# Mutating a nanobody against a cupin protein

The target is a cupin domain-containing protein from Oscillospiraceae bacteria. The site of interest spans several strands and nearby loops, mixing hydrophobic, polar and charged residues.

Target sequence: MTLMCIPVGGDIGVEIHPDTDQCIRVEAGRAIVRMGACKDKLEHCHQLAAGDTVFVPCGTWHNICNVGSSPLKLSSIYVPPHHPRGTIHRTKAEAERAEH

Starting nanobody (VHH): QVKLEESGGGLVQAGGSLRLSCAASGSLDSFDLVGWFRQAPGKEREFVADIFISTGNTYYADSVKGRFTIYRDNYKNTVYLQMNSLKPEDTAVYYCNAWSSEPSRAYWGQGTQVTVSS

In silico complex, binder last:
Amino acid sequence: MTLMCIPVGGDIGVEIHPDTDQCIRVEAGRAIVRMGACKDKLEHCHQLAAGDTVFVPCGTWHNICNVGSSPLKLSSIYVPPHHPRGTIHRTKAEAERAEH
Amino acid sequence: QVKLEESGGGLVQAGGSLRLSCAASGSLDSFDLVGWFRQAPGKEREFVADIFISTGNTYYADSVKGRFTIYRDNYKNTVYLQMNSLKPEDTAVYYCNAWSSEPSRAYWGQGTQVTVSS
């Protein structure tokens, strides 16, 4: 889980996570999220307020912009996409090995 | 090059009305969101209202709901803020703000003064 604080008028910058899904929740403030298949064409745009959550699939270009008048506070969780069992189970298998 | 020019500010009596204009140098359709912030002397800049260009959806700060109306005019390539029932606490410099998608960034106007006398 990652915590971020974005100043008024700021953004996280256009980015992509090719191998992981991302779940982002607005903890405080007001934002827009932009998403798209191409770095220079983020065609989907949605307004977010505190308590809202957006799901960003792996391989999706996105940005989050603080459009409010206070610091934007976000939390994000990176989730492996649906994969052969090893991606999620590798972490669980390591925890299970540590118990034994 | 994107420019935002505000106009329509001035001095008005409490209870009066003003209409602010924000003219964009390019097409409004190049923006996701156009709106207004204001800053009173000695205070932090605060959100007033904005409009989502593609849908026309609007959002207002609680302090201005029911008194202010934001809307667009595609023929004039302009976003307006109609301010009714003005109060002395509405006195501020009003800034037009717009968010573009390509590049993903914010643009600000130079500001227009609104002064509401009691």

Numbering runs sequentially along each chain and follows no antibody scheme. Every structure here is predicted, and binding outcomes are inferred from those models, never measured. The starting nanobody, our first lead, has no reliable placement on the target.

## Tyr59His + Trp99Tyr

Q: Would Tyr59His + Trp99Tyr be considered an affinity-maturing change?

A: No, it erodes predicted affinity. The mutations put smaller rings in CDR2 and CDR3, but neither version docks convincingly, so contacts cannot explain the decline. The starting design remains the current lead.

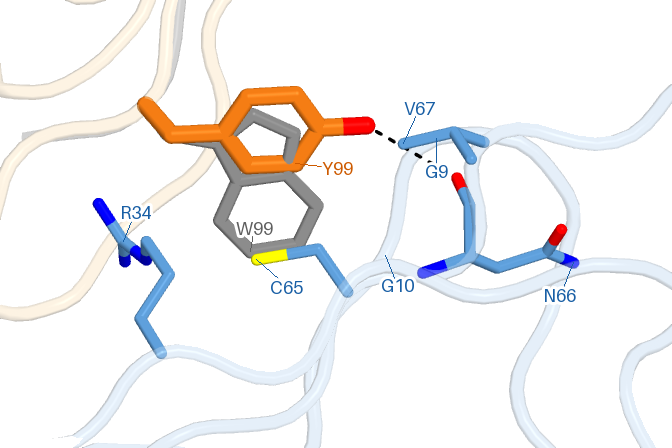
Trp99Tyr near target Gly9, Cys65 and Val67, with the old binder overlaid on the new pose (old side chain gray, new orange, target residues blue). Dashes in these pictures mark polar contacts in a single prediction; a bond that most other predictions lack is treated as absent in the text.

## Phe52Leu + Glu102Tyr

Q: If Phe52Leu + Glu102Tyr were made, would binding suffer?

A: No, predicted binding would actually improve greatly. A well-defined complex appears, with Leu52 in CDR2 against target Cys45 and Gln47, and Tyr102 in CDR3 against target Asp40. Leucine may fit the strand better than a rigid ring, and removing glutamate may ease repulsion from that aspartate. This candidate cannot separate the two effects, and both mutations carry forward.

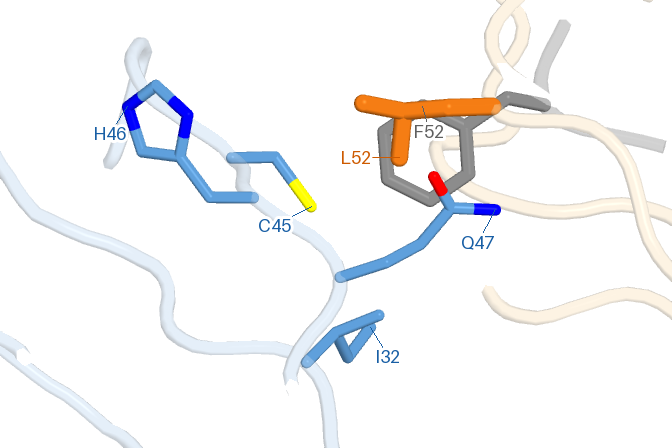
Phe52Leu beside target Ile32, Cys45, His46 and Gln47.

## Asp32Asn + Leu33Gly + Ser104Asp

Q: What's the verdict on Asp32Asn + Leu33Gly + Ser104Asp?

A: Unfavourable, with far weaker predicted binding. In the current lead's CDR1, Asp32 forms a salt bridge with target Arg34, and Leu33 touches target Ile32, Gln47 and Val67. Ser104 in CDR3 hydrogen-bonds to the same arginine. The candidate has no dependable pose, plausibly because it gives up a charge pair and a hydrophobic side chain together.

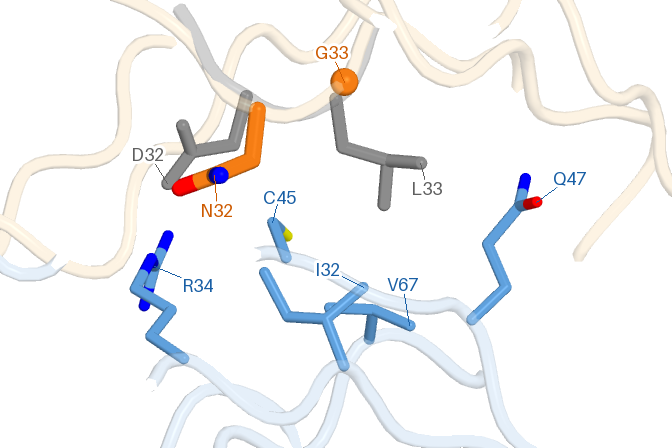
Asp32Asn + Leu33Gly overlaid on the earlier pose, near target Ile32, Arg34 and Val67.

## Leu33Val + Tyr102Glu + Ser104Arg

Q: Judge the Leu33Val + Tyr102Glu + Ser104Arg variant: does binding drop?

A: Yes, it is predicted to drop. Binder Val33 keeps target Val67 but loses Ile32 and Gln47, and Glu102 gives up tyrosine's contact with target Asp40. Binder Arg104 gains a salt bridge to target Asp11, while other contacts shift around the interface. The losses apparently outweigh the gains, and the current lead stays.

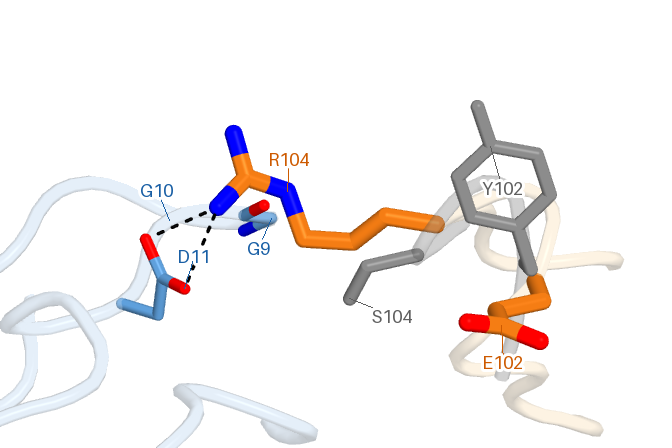
Ser104Arg + Tyr102Glu with target Gly9, Gly10 and Asp11, the old binder overlaid on the new pose.

## Asp32Leu + Asn57Leu + Tyr102Asn

Q: Would Asp32Leu + Asn57Leu + Tyr102Asn mature affinity?

A: No, it sharply erodes predicted affinity. The candidate no longer docks reliably. Leucine cannot replace Asp32's salt bridge to target Arg34, which is one likely cause. The other mutations alter Asn57, which makes a backbone hydrogen bond to target Gln47, and remove the ring resting on target Asp40.

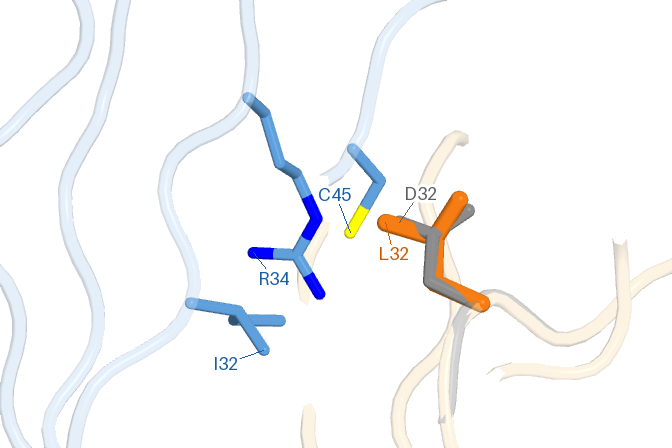
Asp32Leu overlaid on the earlier pose, beside target Ile32, Arg34 and Cys45.

## Leu52Asn + Ser101Lys + Tyr102Pro

Q: With Leu52Asn + Ser101Lys + Tyr102Pro, would binding suffer?

A: Yes, modelled binding would suffer badly. The pose becomes uncertain, and each mutation is a suspect. Polar asparagine replaces the leucine against target Cys45 and Gln47. Lysine brings positive charge to a position that only grazes target Arg34, and proline may distort CDR3 while removing the tyrosine that meets target Asp40.

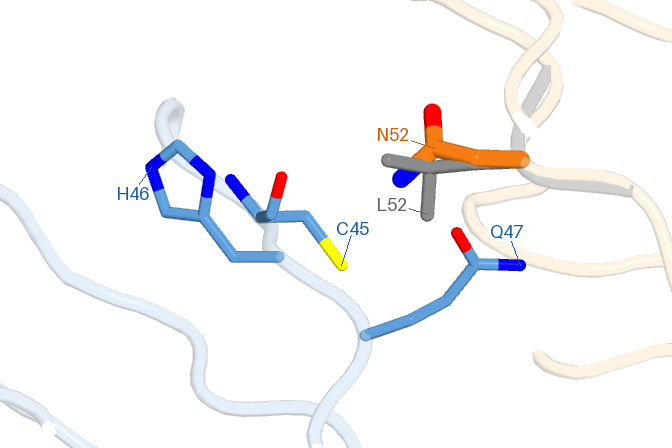
Leu52Asn overlaid on the earlier pose, beside target Cys45, His46 and Gln47.

## Asp32Arg + Leu52Trp

Q: What's the verdict on Asp32Arg + Leu52Trp?

A: Unfavourable, with much weaker computed binding. No convincing complex emerges. Reversing the charge at binder position 32 probably turns attraction to target Arg34 into repulsion, and tryptophan may be too bulky for leucine's place against target Cys45 and Gln47.

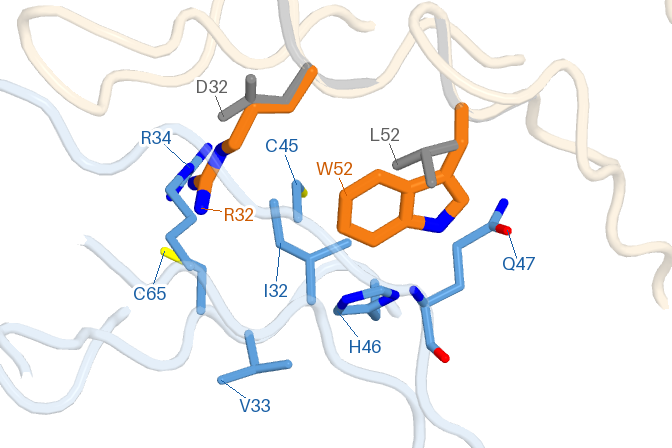
Asp32Arg + Leu52Trp overlaid on the earlier pose, near target Arg34, Cys45 and Gln47.

## Ala106Leu

Q: Judge the Ala106Leu variant: does binding drop?

A: No, predicted binding climbs. Alanine at this CDR3 position makes no consistent contact, whereas leucine reaches target Gly9 and Val67, probably burying more nonpolar surface. Binder Asn97 also gains a hydrogen bond to that valine's backbone, and framework Arg45 takes over from Phe47 in hydrogen-bonding to target Ser69. Although CDR1 loses a little packing, this candidate becomes the current lead.

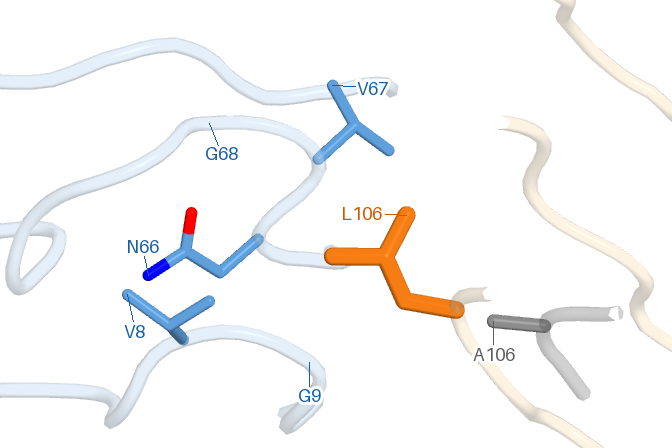
Ala106Leu beside target Val8, Gly9 and Val67.

## Leu33Val + Pro103Lys + Ser104Arg

Q: Would Leu33Val + Pro103Lys + Ser104Arg count as affinity maturation?

A: Yes, it is predicted to mature affinity. Here binder Val33 keeps leucine's contacts with target Ile32 and Val67, while position 103 has no lasting contact before or after. Arg104 turns serine's hydrogen bond with target Asp11 into a salt bridge, a plausible but unisolated source of the gain. Binder Tyr102 loses a hydrogen bond to the backbone of target Asp40. All three mutations join the current lead, including two that were part of a losing combination earlier.

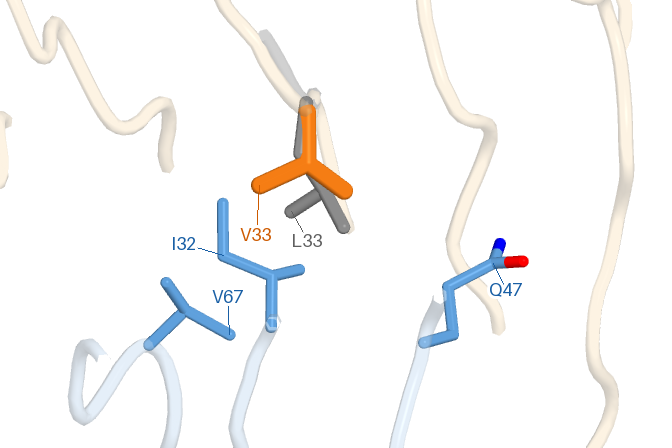
Leu33Val beside target Ile32, Gln47 and Val67.

## Asp50Glu + Arg104Gln + Leu106Phe

Q: If Asp50Glu + Arg104Gln + Leu106Phe were made, would binding suffer?

A: Yes, predicted binding would suffer severely. The candidate lacks a credible pose. Asp50 in CDR2 pairs with target Arg30 and hydrogen-bonds to target Gln47, an arrangement the longer glutamate may upset. Glutamine also removes the charge facing target Asp11, and phenylalanine may crowd target Gly9 and Val67.

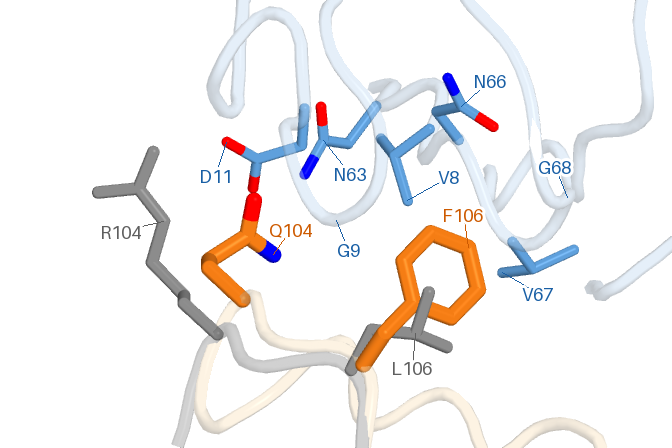
Arg104Gln + Leu106Phe overlaid on the earlier pose, near target Gly9, Asp11 and Val67.

## Phe31Leu + Asn57Gly + Leu106Lys

Q: What's the verdict on Phe31Leu + Asn57Gly + Leu106Lys?

A: Unfavourable, with far weaker binding expected. Docking becomes unreliable, perhaps because lysine brings a charge to the nonpolar patch at target Gly9 and Val67. Glycine could also loosen the CDR2 backbone that bonds to target Gln47. Binder Phe31 has no stable target contact, so any effect there is probably indirect.

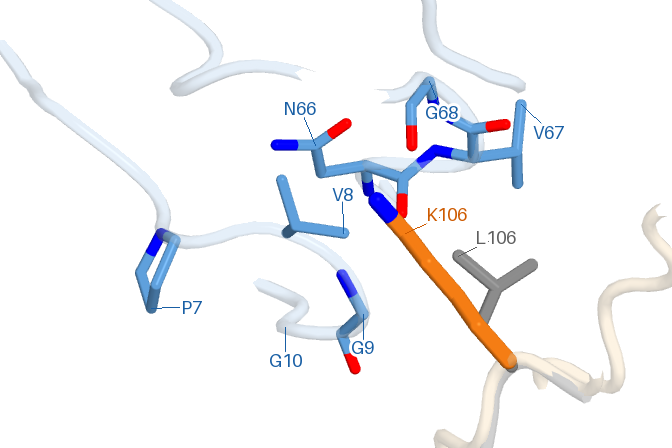
Leu106Lys overlaid on the earlier pose, near target Val8, Gly9 and Val67.

## Leu106Tyr

Q: Judge the Leu106Tyr variant: does binding drop?

A: Yes, predicted binding drops steeply. Replacing the leucine against target Gly9 and Val67 is enough by itself to unsettle the pose. Tyrosine's rigid ring and hydroxyl may be too large or too polar here, so the gain from alanine to leucine seems to reflect fit as well as size.

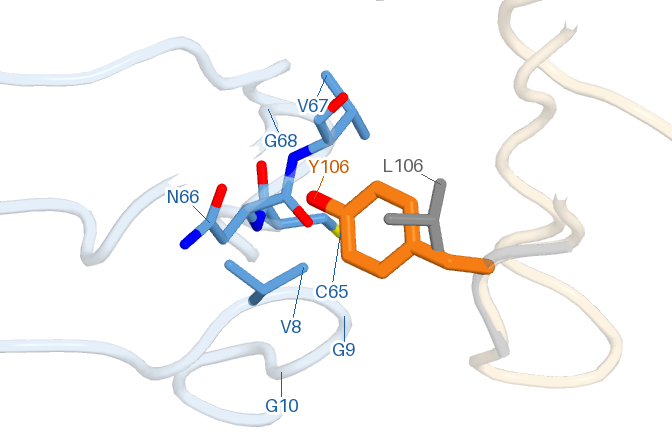
Leu106Tyr overlaid on the earlier pose, near target Gly9, Asn66 and Val67.

## Asp32Met

Q: Would Asp32Met be considered an affinity-maturing change?

A: No, it greatly erodes computed affinity. The nanobody still docks, and methionine touches target Ile32, Arg34, Cys45 and Cys65. However, aspartate's salt bridge to target Arg34 disappears, as does the packing of binder Ser101 on that arginine and of binder Leu52 on target His46. Broader hydrophobic contact appears to be a poor trade for this charge pair.

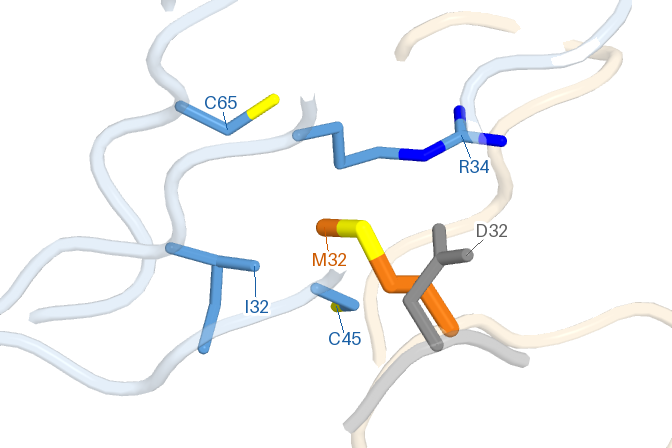
Asp32Met among target Ile32, Arg34, Cys45 and Cys65.

## Asn57Arg

Q: If Asn57Arg were made, would binding suffer?

A: No, it is predicted to hold about steady. Both residues make the same backbone hydrogen bond to target Gln47, which probably explains why such a different side chain is tolerated. The current lead keeps Asn57.

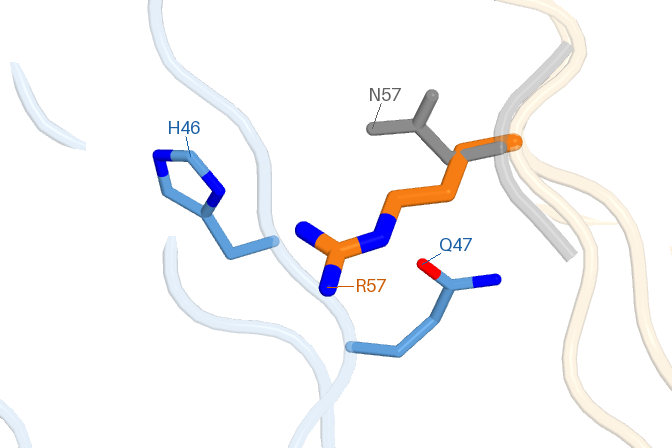
Asn57Arg beside target His46 and Gln47.

## Asp32Ser + Leu52Tyr + Tyr59Asp

Q: What's the verdict on Asp32Ser + Leu52Tyr + Tyr59Asp?

A: Unfavourable, with much weaker modelled binding. The candidate finds no clear placement. It removes the charge paired with target Arg34, puts a ring where leucine lies along target Cys45, His46 and Gln47, and takes away the tyrosine resting on that glutamine. Any of these could contribute.

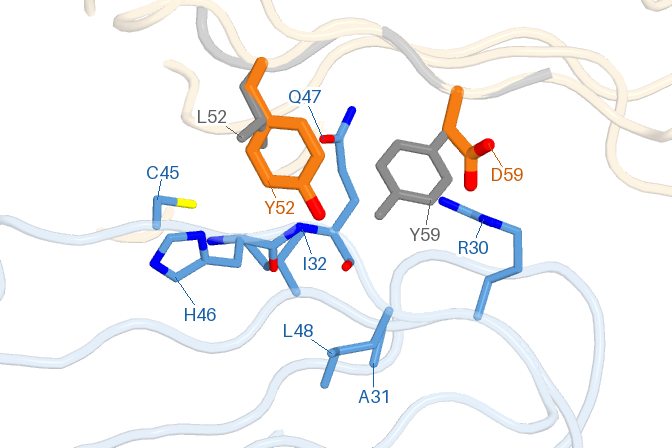
Leu52Tyr + Tyr59Asp overlaid on the earlier pose, near target Arg30, Cys45 and Gln47.

## Leu52Phe

Q: Judge the Leu52Phe variant: does binding drop?

A: Yes, it drops sharply in the prediction. Simply restoring the starting residue leaves the nanobody without a trustworthy pose. Both side chains are hydrophobic, so shape is the likely issue against target Cys45, His46 and Gln47. This supports a role for Phe52Leu in the earlier gain, and fits the poor results of candidates carrying tryptophan or tyrosine here.

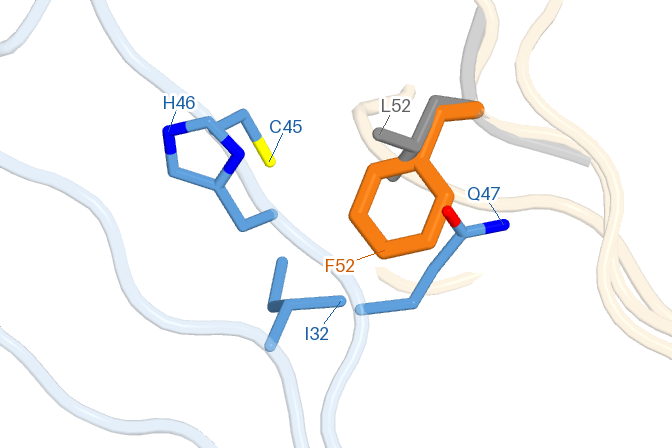
Leu52Phe overlaid on the earlier pose, beside target Cys45, His46 and Gln47.

## Tyr59Leu + Leu106Asp

Q: Would Tyr59Leu + Leu106Asp mature affinity?

A: No, it erodes predicted affinity severely. The complex is no longer well defined. Burying aspartate against target Gly9 and Val67 is likely costly, because the charge must shed its surrounding water. Losing the Tyr59 ring against target Gln47 may add to the damage.

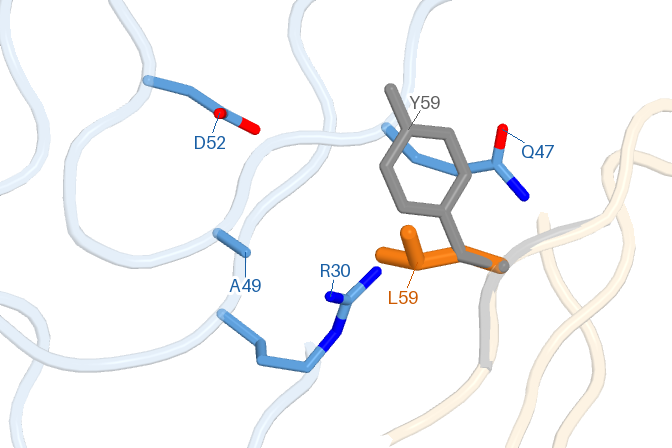
Tyr59Leu overlaid on the earlier pose, near target Arg30, Gln47 and Asp52.

## Arg104Tyr

Q: If Arg104Tyr were made, would binding suffer?

A: Yes, predicted binding would suffer greatly. Tyrosine touches and hydrogen-bonds to target Asp11 but cannot form arginine's salt bridge. Binder Trp99 also loses contact with that aspartate, and binder Ser101 loses its hydrogen bond to target Arg34. New CDR2 contacts with target Gln47 and Asp52 do not compensate, suggesting that the positive charge matters. The current lead keeps Arg104.

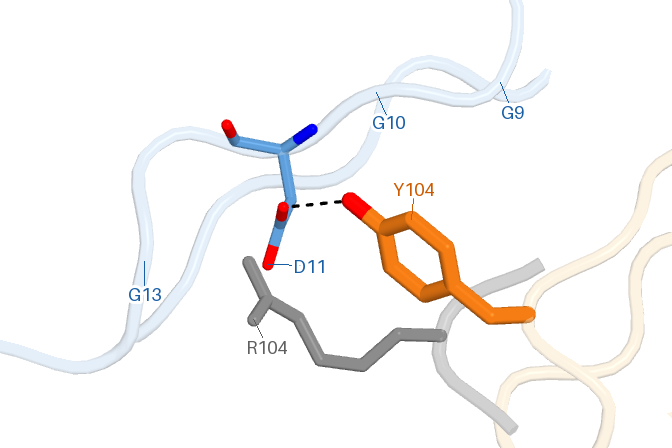
Arg104Tyr beside target Gly9, Gly10, Asp11 and Gly13.

## The best design and what this target wants

The best design carries Leu33Val + Phe52Leu + Glu102Tyr + Pro103Lys + Ser104Arg + Ala106Leu. It has a confidently modelled interface and far better predicted binding than the start.

Final sequence: QVKLEESGGGLVQAGGSLRLSCAASGSLDSFDVVGWFRQAPGKEREFVADILISTGNTYYADSVKGRFTIYRDNYKNTVYLQMNSLKPEDTAVYYCNAWSSYKRRLYWGQGTQVTVSS

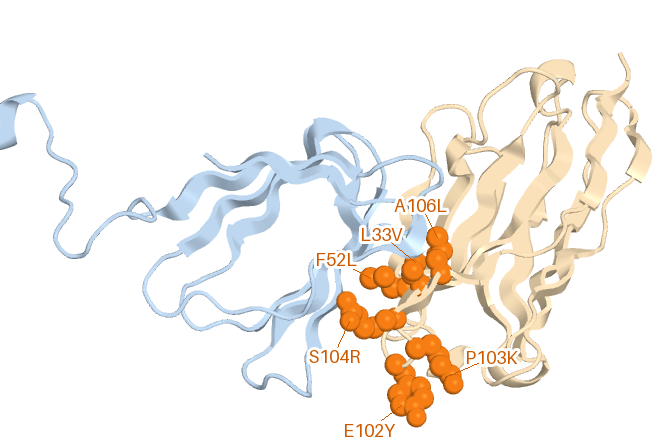
The final complex, with the target pale blue, the binder pale orange and side chains that differ from the start as orange spheres.

The predictions favor complementary charges: binder Asp32 facing target Arg34, and binder Arg104 facing target Asp11. A neutral replacement at either position is costly even when it still touches the target. Binder Asp50 likewise pairs with target Arg30, though it is never mutated alone.

They also favor medium-sized aliphatic side chains, with binder Leu52 along target Cys45 to Gln47 and binder Leu106 on target Gly9 and Val67. Binder Val33 and Trp99 cover target Ile32 and Val67, while framework Phe37 and Trp108 meet target Gly68 and Ser69, although their individual contributions are untested. Binder position 57, which bonds through its backbone, accepts asparagine or arginine.

The changes to avoid, according to these models, are aromatic rings at binder positions 52 and 106, loss of charge at 32 or 104, and probably polar or charged replacements for either leucine.